A binder at this site had to cover a greasy surface broken by charges. The target, an ATPase from Roseivivax halodurans, presented helices on which leucines and phenylalanines lay among small alanines and glycines, with glutamates alongside and loops at the edges. The chemical problem was to bury the nonpolar groups without leaving those carboxylates short of water or another polar partner.

Target sequence: MCAEAERPDHRKSPLTATERVWPTAASVRNAVMRIEALLRNHGIGAAEAGLAALALAEVLNNVTEHAYANAPASWIRIDLALDGPSLDLTIADRGSAMPGLVLPAGSPADLDVAREDLPEGGFGWFLIRQLASDIRYVRDGGTNRLTLAFDLPALGRLDGPV

Starting binder sequence: MRRVIYRVARERDGYVIEVVYSEEDDVYVVEVVKRRRSSGSRLYRIYFEFDDRDEALNTYRLIVRLIR

Predicted complex (target, then binder):
Amino acid sequence: MCAEAERPDHRKSPLTATERVWPTAASVRNAVMRIEALLRNHGIGAAEAGLAALALAEVLNNVTEHAYANAPASWIRIDLALDGPSLDLTIADRGSAMPGLVLPAGSPADLDVAREDLPEGGFGWFLIRQLASDIRYVRDGGTNRLTLAFDLPALGRLDGPV
Amino acid sequence: MRRVIYRVARERDGYVIEVVYSEEDDVYVVEVVKRRRSSGSRLYRIYFEFDDRDEALNTYRLIVRLIR
Repeated sequence: MCAEAERPDHRKSPLTATERVWPTAASVRNAVMRIEALLRNHGIGAAEAGLAALALAEVLNNVTEHAYANAPASWIRIDLALDGPSLDLTIADRGSAMPGLVLPAGSPADLDVAREDLPEGGFGWFLIRQLASDIRYVRDGGTNRLTLAFDLPALGRLDGPV
Repeated sequence: MRRVIYRVARERDGYVIEVVYSEEDDVYVVEVVKRRRSSGSRLYRIYFEFDDRDEALNTYRLIVRLIR
């Protein structure tokens, strides 16, 4: 094993965390606050942590307002992975499929949608697309899984013209 | 004493998002609140605290652009 090439980063370990969120406004608010605090405690700046939290809040609002409209409530899982400048947030729920998307019948992955193919309507998706460097949505086996990737140094570098 | 300097609200699809920039001493705050229009129920609130006024204003202006 070449120690120089594979030496662990002695400055910081990657941060990972898992949160469980009930689909209510109060539970969402608390989870967003905890995740923002984790990022700030790990040294992420106020703007970057807050903007990531805003994007997360919009996703969780979509889940609570739409995915569980006609489905039994169940826990939402949030997985956070921070490694250097890169943050991934993965949100999993067992609610209804994301509105406006059509599921292929009998597919092992019911739906797999790239960032540029996501719906454009409403406040949330425009805001999320502008903040995240990548977005992936998969619906498989009754589970929605949305991954938001952020390049934290670039969050404040978003070009003015949209 | 907290002073609200700028405020914007936008309504779409039955929701209202309000963005407020305020100052108190050397603390600069941007607050984003989303509510359901019909009931006024608050769905979320994101609170930014800065010790740098320009950073706060840049963040405020960015968010306002994102919700137009």

The binder was a 68-residue minibinder with four strands and a helix. Its fourth strand ran along the target from A46 to N61, its first two strands met target F123, and its helix lay against target leucines. All structures and binding effects described here were inferred by computation, not observed in experiments.

## Variant 1: R65N

R65N, in the binder's helix, was predicted to be neutral. The arginine had only grazed target F126 and the L158–G160 loop, and the shorter asparagine made no lasting contact. Binder N58 and T59 picked up target D159 while binder L66 lost target L127, with little net effect. The starting design was kept.

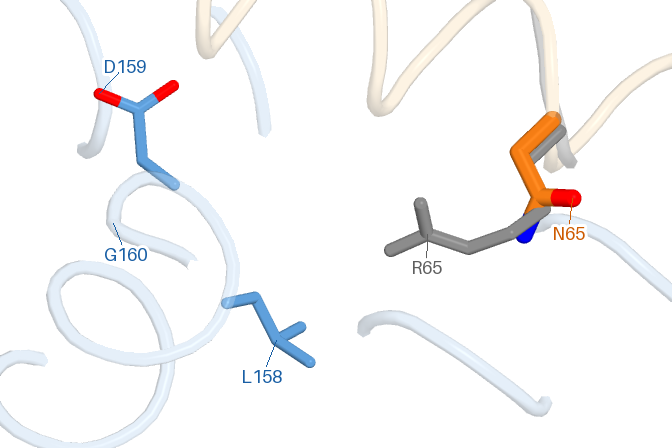
R65N near target L158, D159 and G160, with the old side chain in gray, the new one in orange and target residues in blue, as in all the close-ups. Each close-up shows one of several predicted models, with close polar atoms joined by dashes; the description keeps to bonds found in a majority of the models.

## Variant 2: I17E

On the binder's second strand, I17E was expected to hurt. The isoleucine had rested against target F123, whereas the variant could not be placed reliably on the target. A carboxylate probably suited neither that aromatic ring nor nearby target E58, and it was not retained.

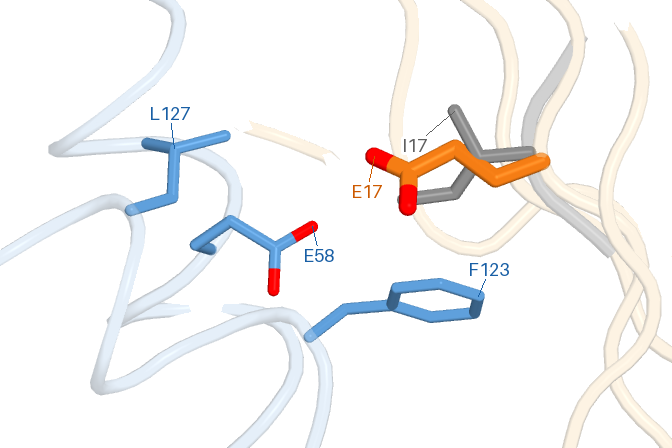
I17E with target E58, F123 and L127, the variant overlaid on the earlier design's pose.

## Variant 3: F50V

F50V made the binder less likely to bind, by the model. From the fourth strand, the phenylalanine had covered target A46 and A47; with valine, the binding geometry became uncertain. Alanines barely project from a helix, so covering them may have required the larger side chain's reach. The phenylalanine stayed.

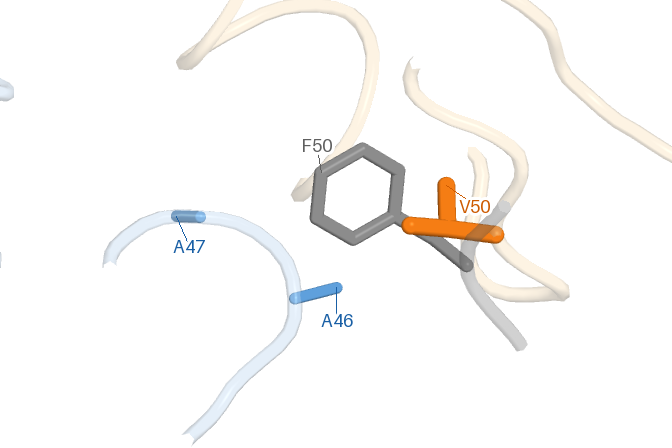
F50V beside target A46 and A47.

## Variant 4: K34R

The third-strand mutation K34R was predicted to be strongly deleterious. The lysine had formed a salt bridge with target E58, but no dependable complex emerged with arginine. Since the charge was preserved, shape was the likelier cause: a broad, flat guanidinium may not have fitted where a compact amine did. Lysine was kept.

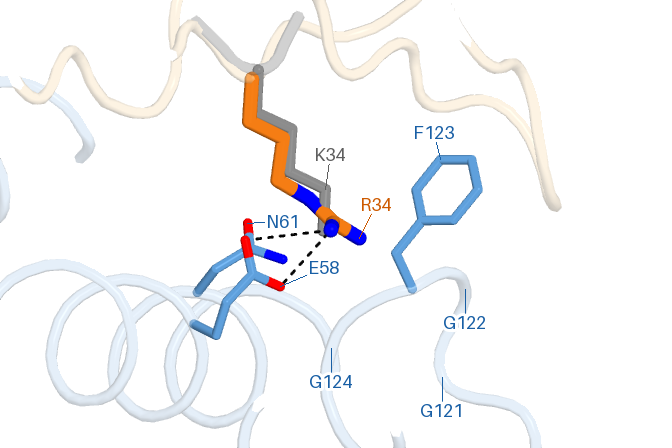
K34R among target E58, N61 and G121–G124.

## Variant 5: F48M

F48M, on the fourth strand, was expected to help greatly. The phenylalanine had touched target A47, G50 and L51, while methionine kept only G50. Elsewhere, binder V32 gained target L54 and binder Y15 lost target F123. These contacts did not explain so large a gain, though a flexible side chain may have let the strand settle better over the glycine. This became the best design so far.

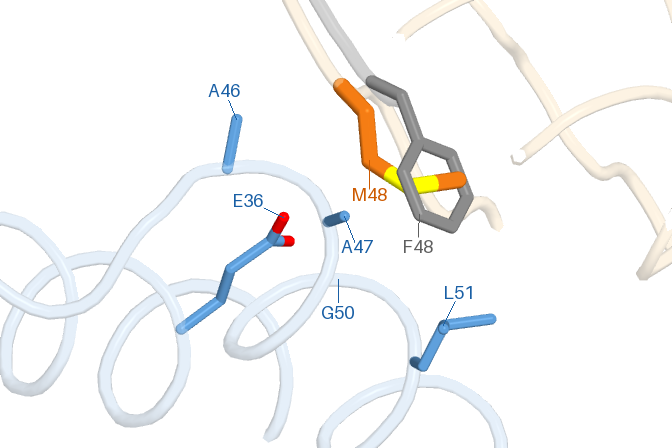
F48M with target E36, A46, A47, G50 and L51.

## Variant 6: Y47M

Y47M left the binder about as likely to bind, by the model, as the best design so far. Both side chains merely brushed target E36. Neighboring residues in a strand point in opposite directions, so this one probably faced away from the main interface. The mutation was not carried forward.

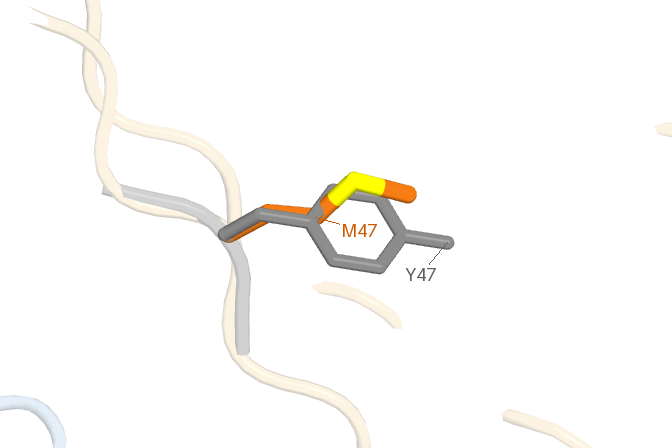
Y47M, with the old binder overlaid on the new pose and no target residue near enough to draw.

## Variant 7: I17Y

I17Y was predicted to be beneficial. Where isoleucine had reached only target F123, tyrosine also lay against target L127 and E58 and hydrogen-bonded to that glutamate. A ring tipped with a hydroxyl plausibly suited this border between greasy and charged surface. Binder D13 gained a hydrogen bond to the target F123 backbone, although binder V32 and I63 lost target L54. The variant became the best design so far.

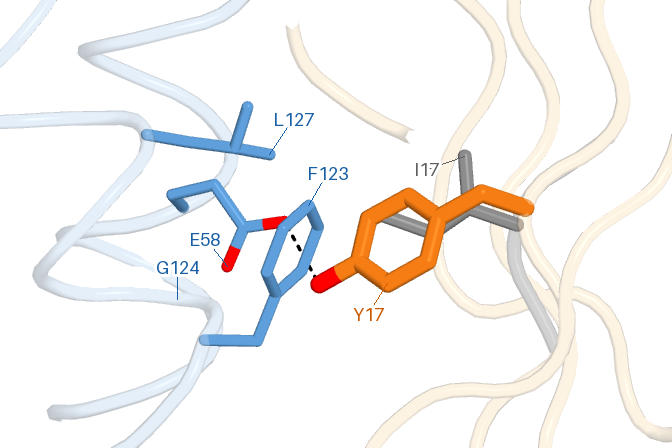
I17Y with target E58, F123, G124 and L127.

## Variant 8: R10E and L62Y

Together, R10E and L62Y were expected to help. On the binder's first strand, neither the arginine at this stage nor its replacement held a persistent target contact. In the helix, tyrosine kept the leucine's contacts with target L51 and L158 and extended to G160. That wider coverage was a possible explanation, but neither mutation was tested alone. Both entered the best design so far.

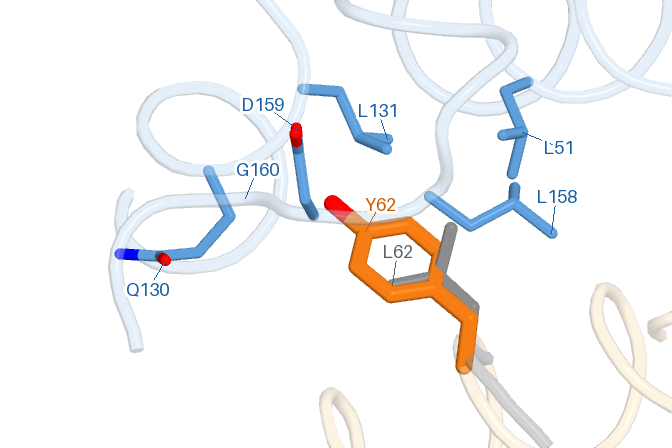
L62Y with target L51, Q130, L131 and L158–G160.

## Variant 9: Y17I

With the reversion Y17I, the binder was much less likely to bind, by the model. Isoleucine still touched target F123 but gave up L127 and E58, including the hydrogen bond. This supported the inference that the tyrosine's value lay in spanning both kinds of surface, and it was retained.

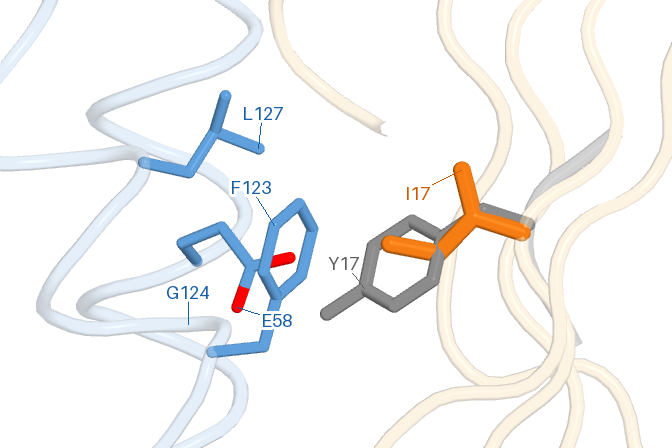
Y17I beside target E58, F123, G124 and L127.

## Variant 10: Y44K

Y44K, on the fourth strand, was expected to hurt badly. The tyrosine had lain across target L54, A57 and E58 and hydrogen-bonded to the glutamate; the lysine variant had no trustworthy placement. Lysine could in principle pair with the acid, but probably could not replace the ring's broad nonpolar face. Tyrosine stayed.

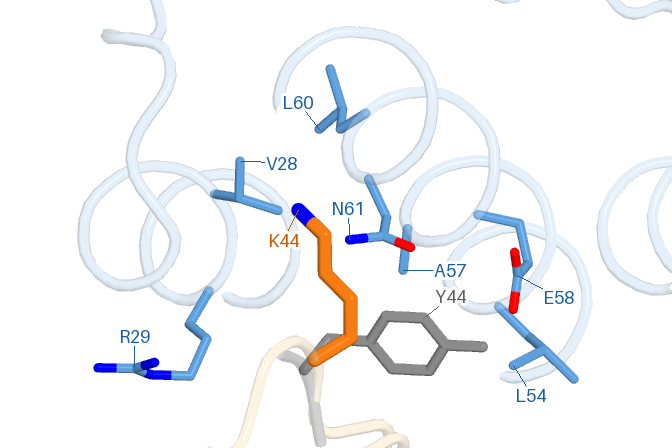
Y44K near target L54, A57, E58 and N61, the variant superimposed on the earlier design's pose.

## Variant 11: R36A

The predicted effect of R36A, on the third strand, was neutral. Alanine gave up the arginine's salt bridge with target E65 and made no stable contact, while binder Y62 gained target D159. Salt bridges exposed to water often contribute little, which may have been the case here. The best design so far was unchanged.

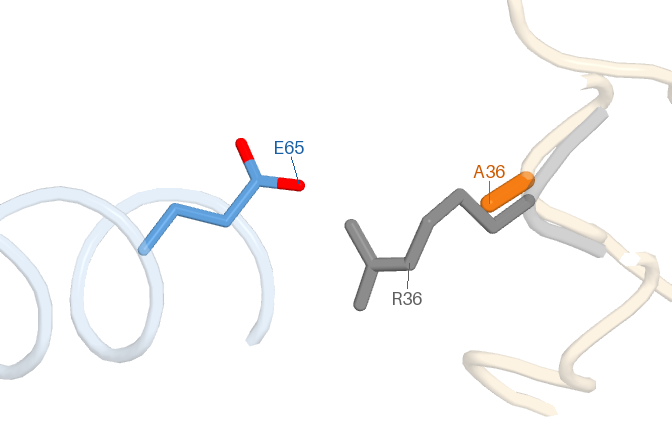
R36A opposite target E65.

## Variant 12: R45E

R45E was expected neither to help nor to hurt. This fourth-strand arginine had lacked a regular partner, and glutamate came to rest against target R29 without a salt bridge. Binder Y44 gained target N61 and binder E49 made a backbone hydrogen bond with target R40, but binder Y17 lay less closely against target E58. These shifts may have offset one another, and the mutation was set aside.

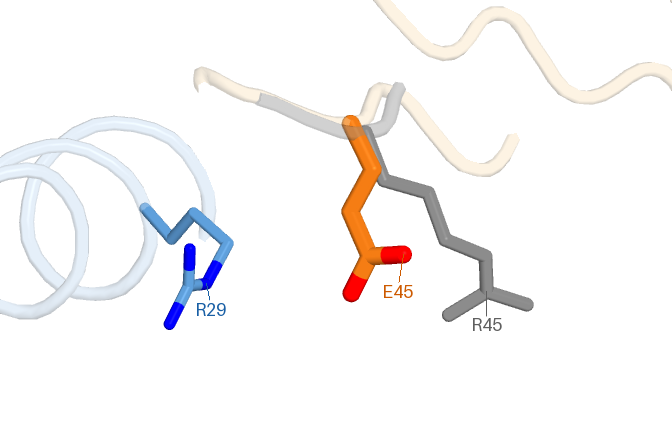
R45E next to target R29.

## Variant 13: K34N and L66Y

The pair K34N and L66Y was predicted to be highly deleterious. The lysine had paired with target E58 and the helix leucine had touched target L127 and Q130, but the variant could not be positioned with confidence. Asparagine lacks lysine's charge and reach, while tyrosine may have crowded the target helix. Either could have been responsible, and neither was kept.

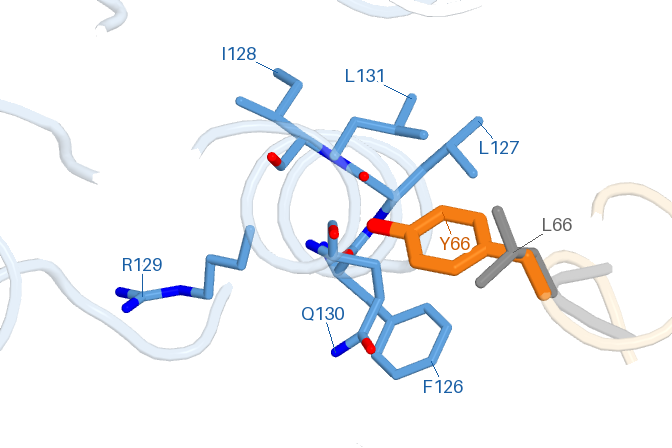
L66Y against target F126–L131, the variant overlaid on the earlier design's pose.

## Variant 14: Y17F and Y62R

Combining Y17F with Y62R made binding less likely, by the model. Phenylalanine, lacking the hydroxyl, kept target F123 but lost E58 and L127. Arginine traded the other tyrosine's contacts with target L51, L158 and G160 for a hydrogen bond to the target L155 backbone. Both losses were plausible causes and could not be separated. The tyrosines remained.

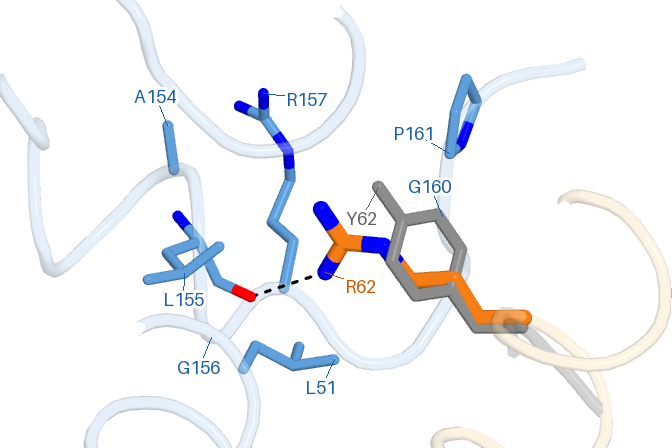
Y62R with target L51, A154–R157, G160 and P161.

## Variant 15: I46L and I63L

I46L and I63L, made together, were expected to hurt. On the fourth strand, leucine kept target A53 and L54 but lost G50; in the helix, either isomer touched target L51. Binder Y15 also lost its hydrogen bond to target E65, while binder E49 gained a backbone hydrogen bond with target R40. Branching may have mattered to the fit, though neither position could be singled out. Both isoleucines stayed.

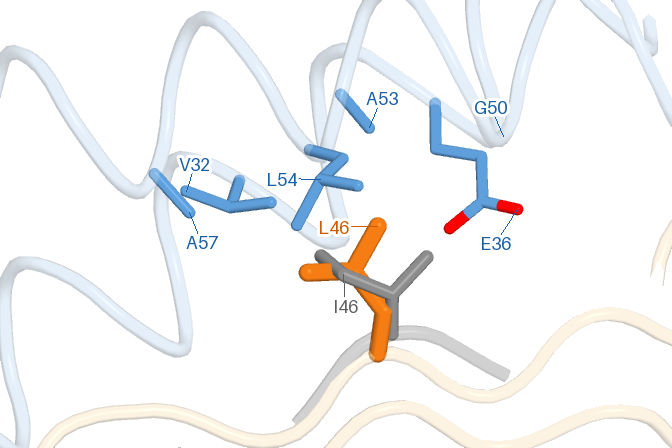
I46L with target V32, E36, G50, A53, L54 and A57.

## Variant 16: E55K

E55K, in the binder's helix, was predicted to be neutral. The glutamate had sat near target E48, a potentially repulsive pairing. Lysine removed it, hydrogen-bonded to the target G156 backbone and touched L158. The contacts looked better but brought no clear gain, perhaps because water already screened the charges. The mutation was not adopted.

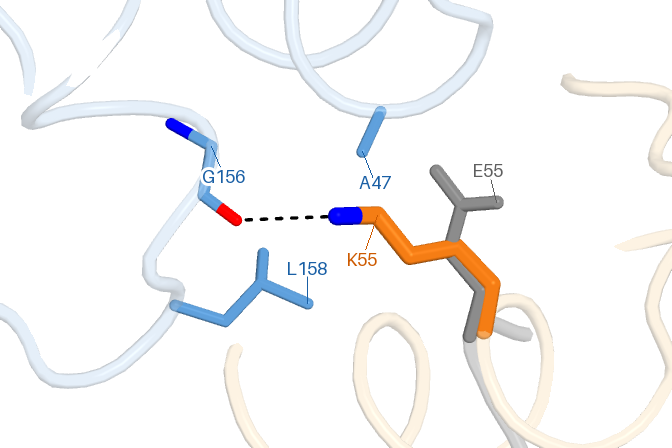
E55K with target A47, G156 and L158.

## Variant 17: D13E

After D13E, in a binder loop, binding was about equally likely by the model. Glutamate preserved the aspartate's hydrogen bond to the target F123 backbone and added contact with G122 and F123. Either length apparently served, and the aspartate was left in place.

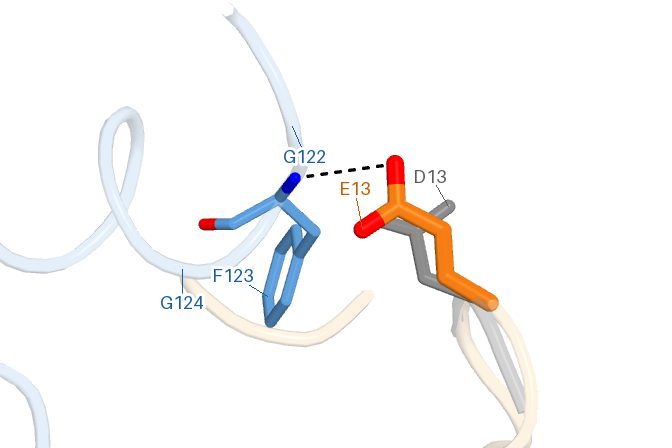
D13E beside target G122, F123 and G124.

## The final design and the target's preferences

The best design overall was variant 8, carrying R10E, I17Y, F48M and L62Y. It was predicted to be far more likely to bind than the starting design, with a confidently modelled interface.

Final binder sequence: MRRVIYRVAEERDGYVYEVVYSEEDDVYVVEVVKRRRSSGSRLYRIYMEFDDRDEALNTYRYIVRLIR

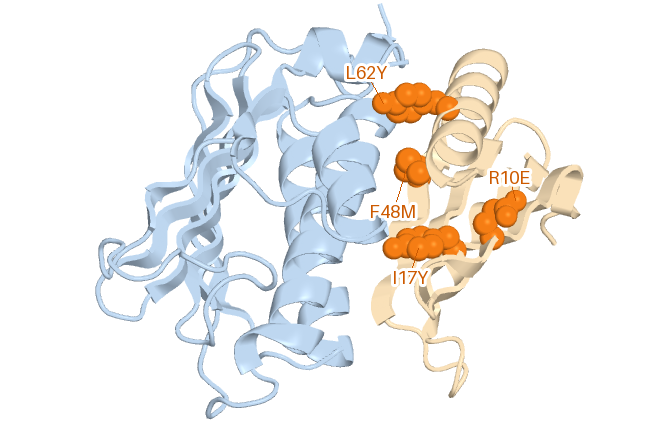
The whole final complex, with the target in pale blue, the binder in pale orange and side chains that differ from the start as orange spheres.

The predictions favored an interface centered on target E58 and the nonpolar surface around it. Binder Y17 and Y44 each offered that glutamate a hydroxyl, while their rings covered target F123 and L127, and target L54 and A57, respectively. Binder K34 supplied the countercharge. Along the fourth strand, the model preferred flexible methionine at binder position 48, over target G50, and a large ring at binder position 50, over target A46 and A47. Support for binder I46, Y62, I63 and L66, which covered the target's leucines and their neighbors, was weaker because it came from paired mutations.

The substitutions to avoid, by these predictions, were glutamate or isoleucine at binder position 17, arginine at 34, lysine at 44 and valine at 50. Changes at binder positions 13, 36, 45, 47, 55 and 65 made little difference, even when they removed a salt bridge or a like-charge pairing. Overall, the predictions favored well-fitted nonpolar coverage, with tyrosine hydroxyls and a lysine meeting target E58.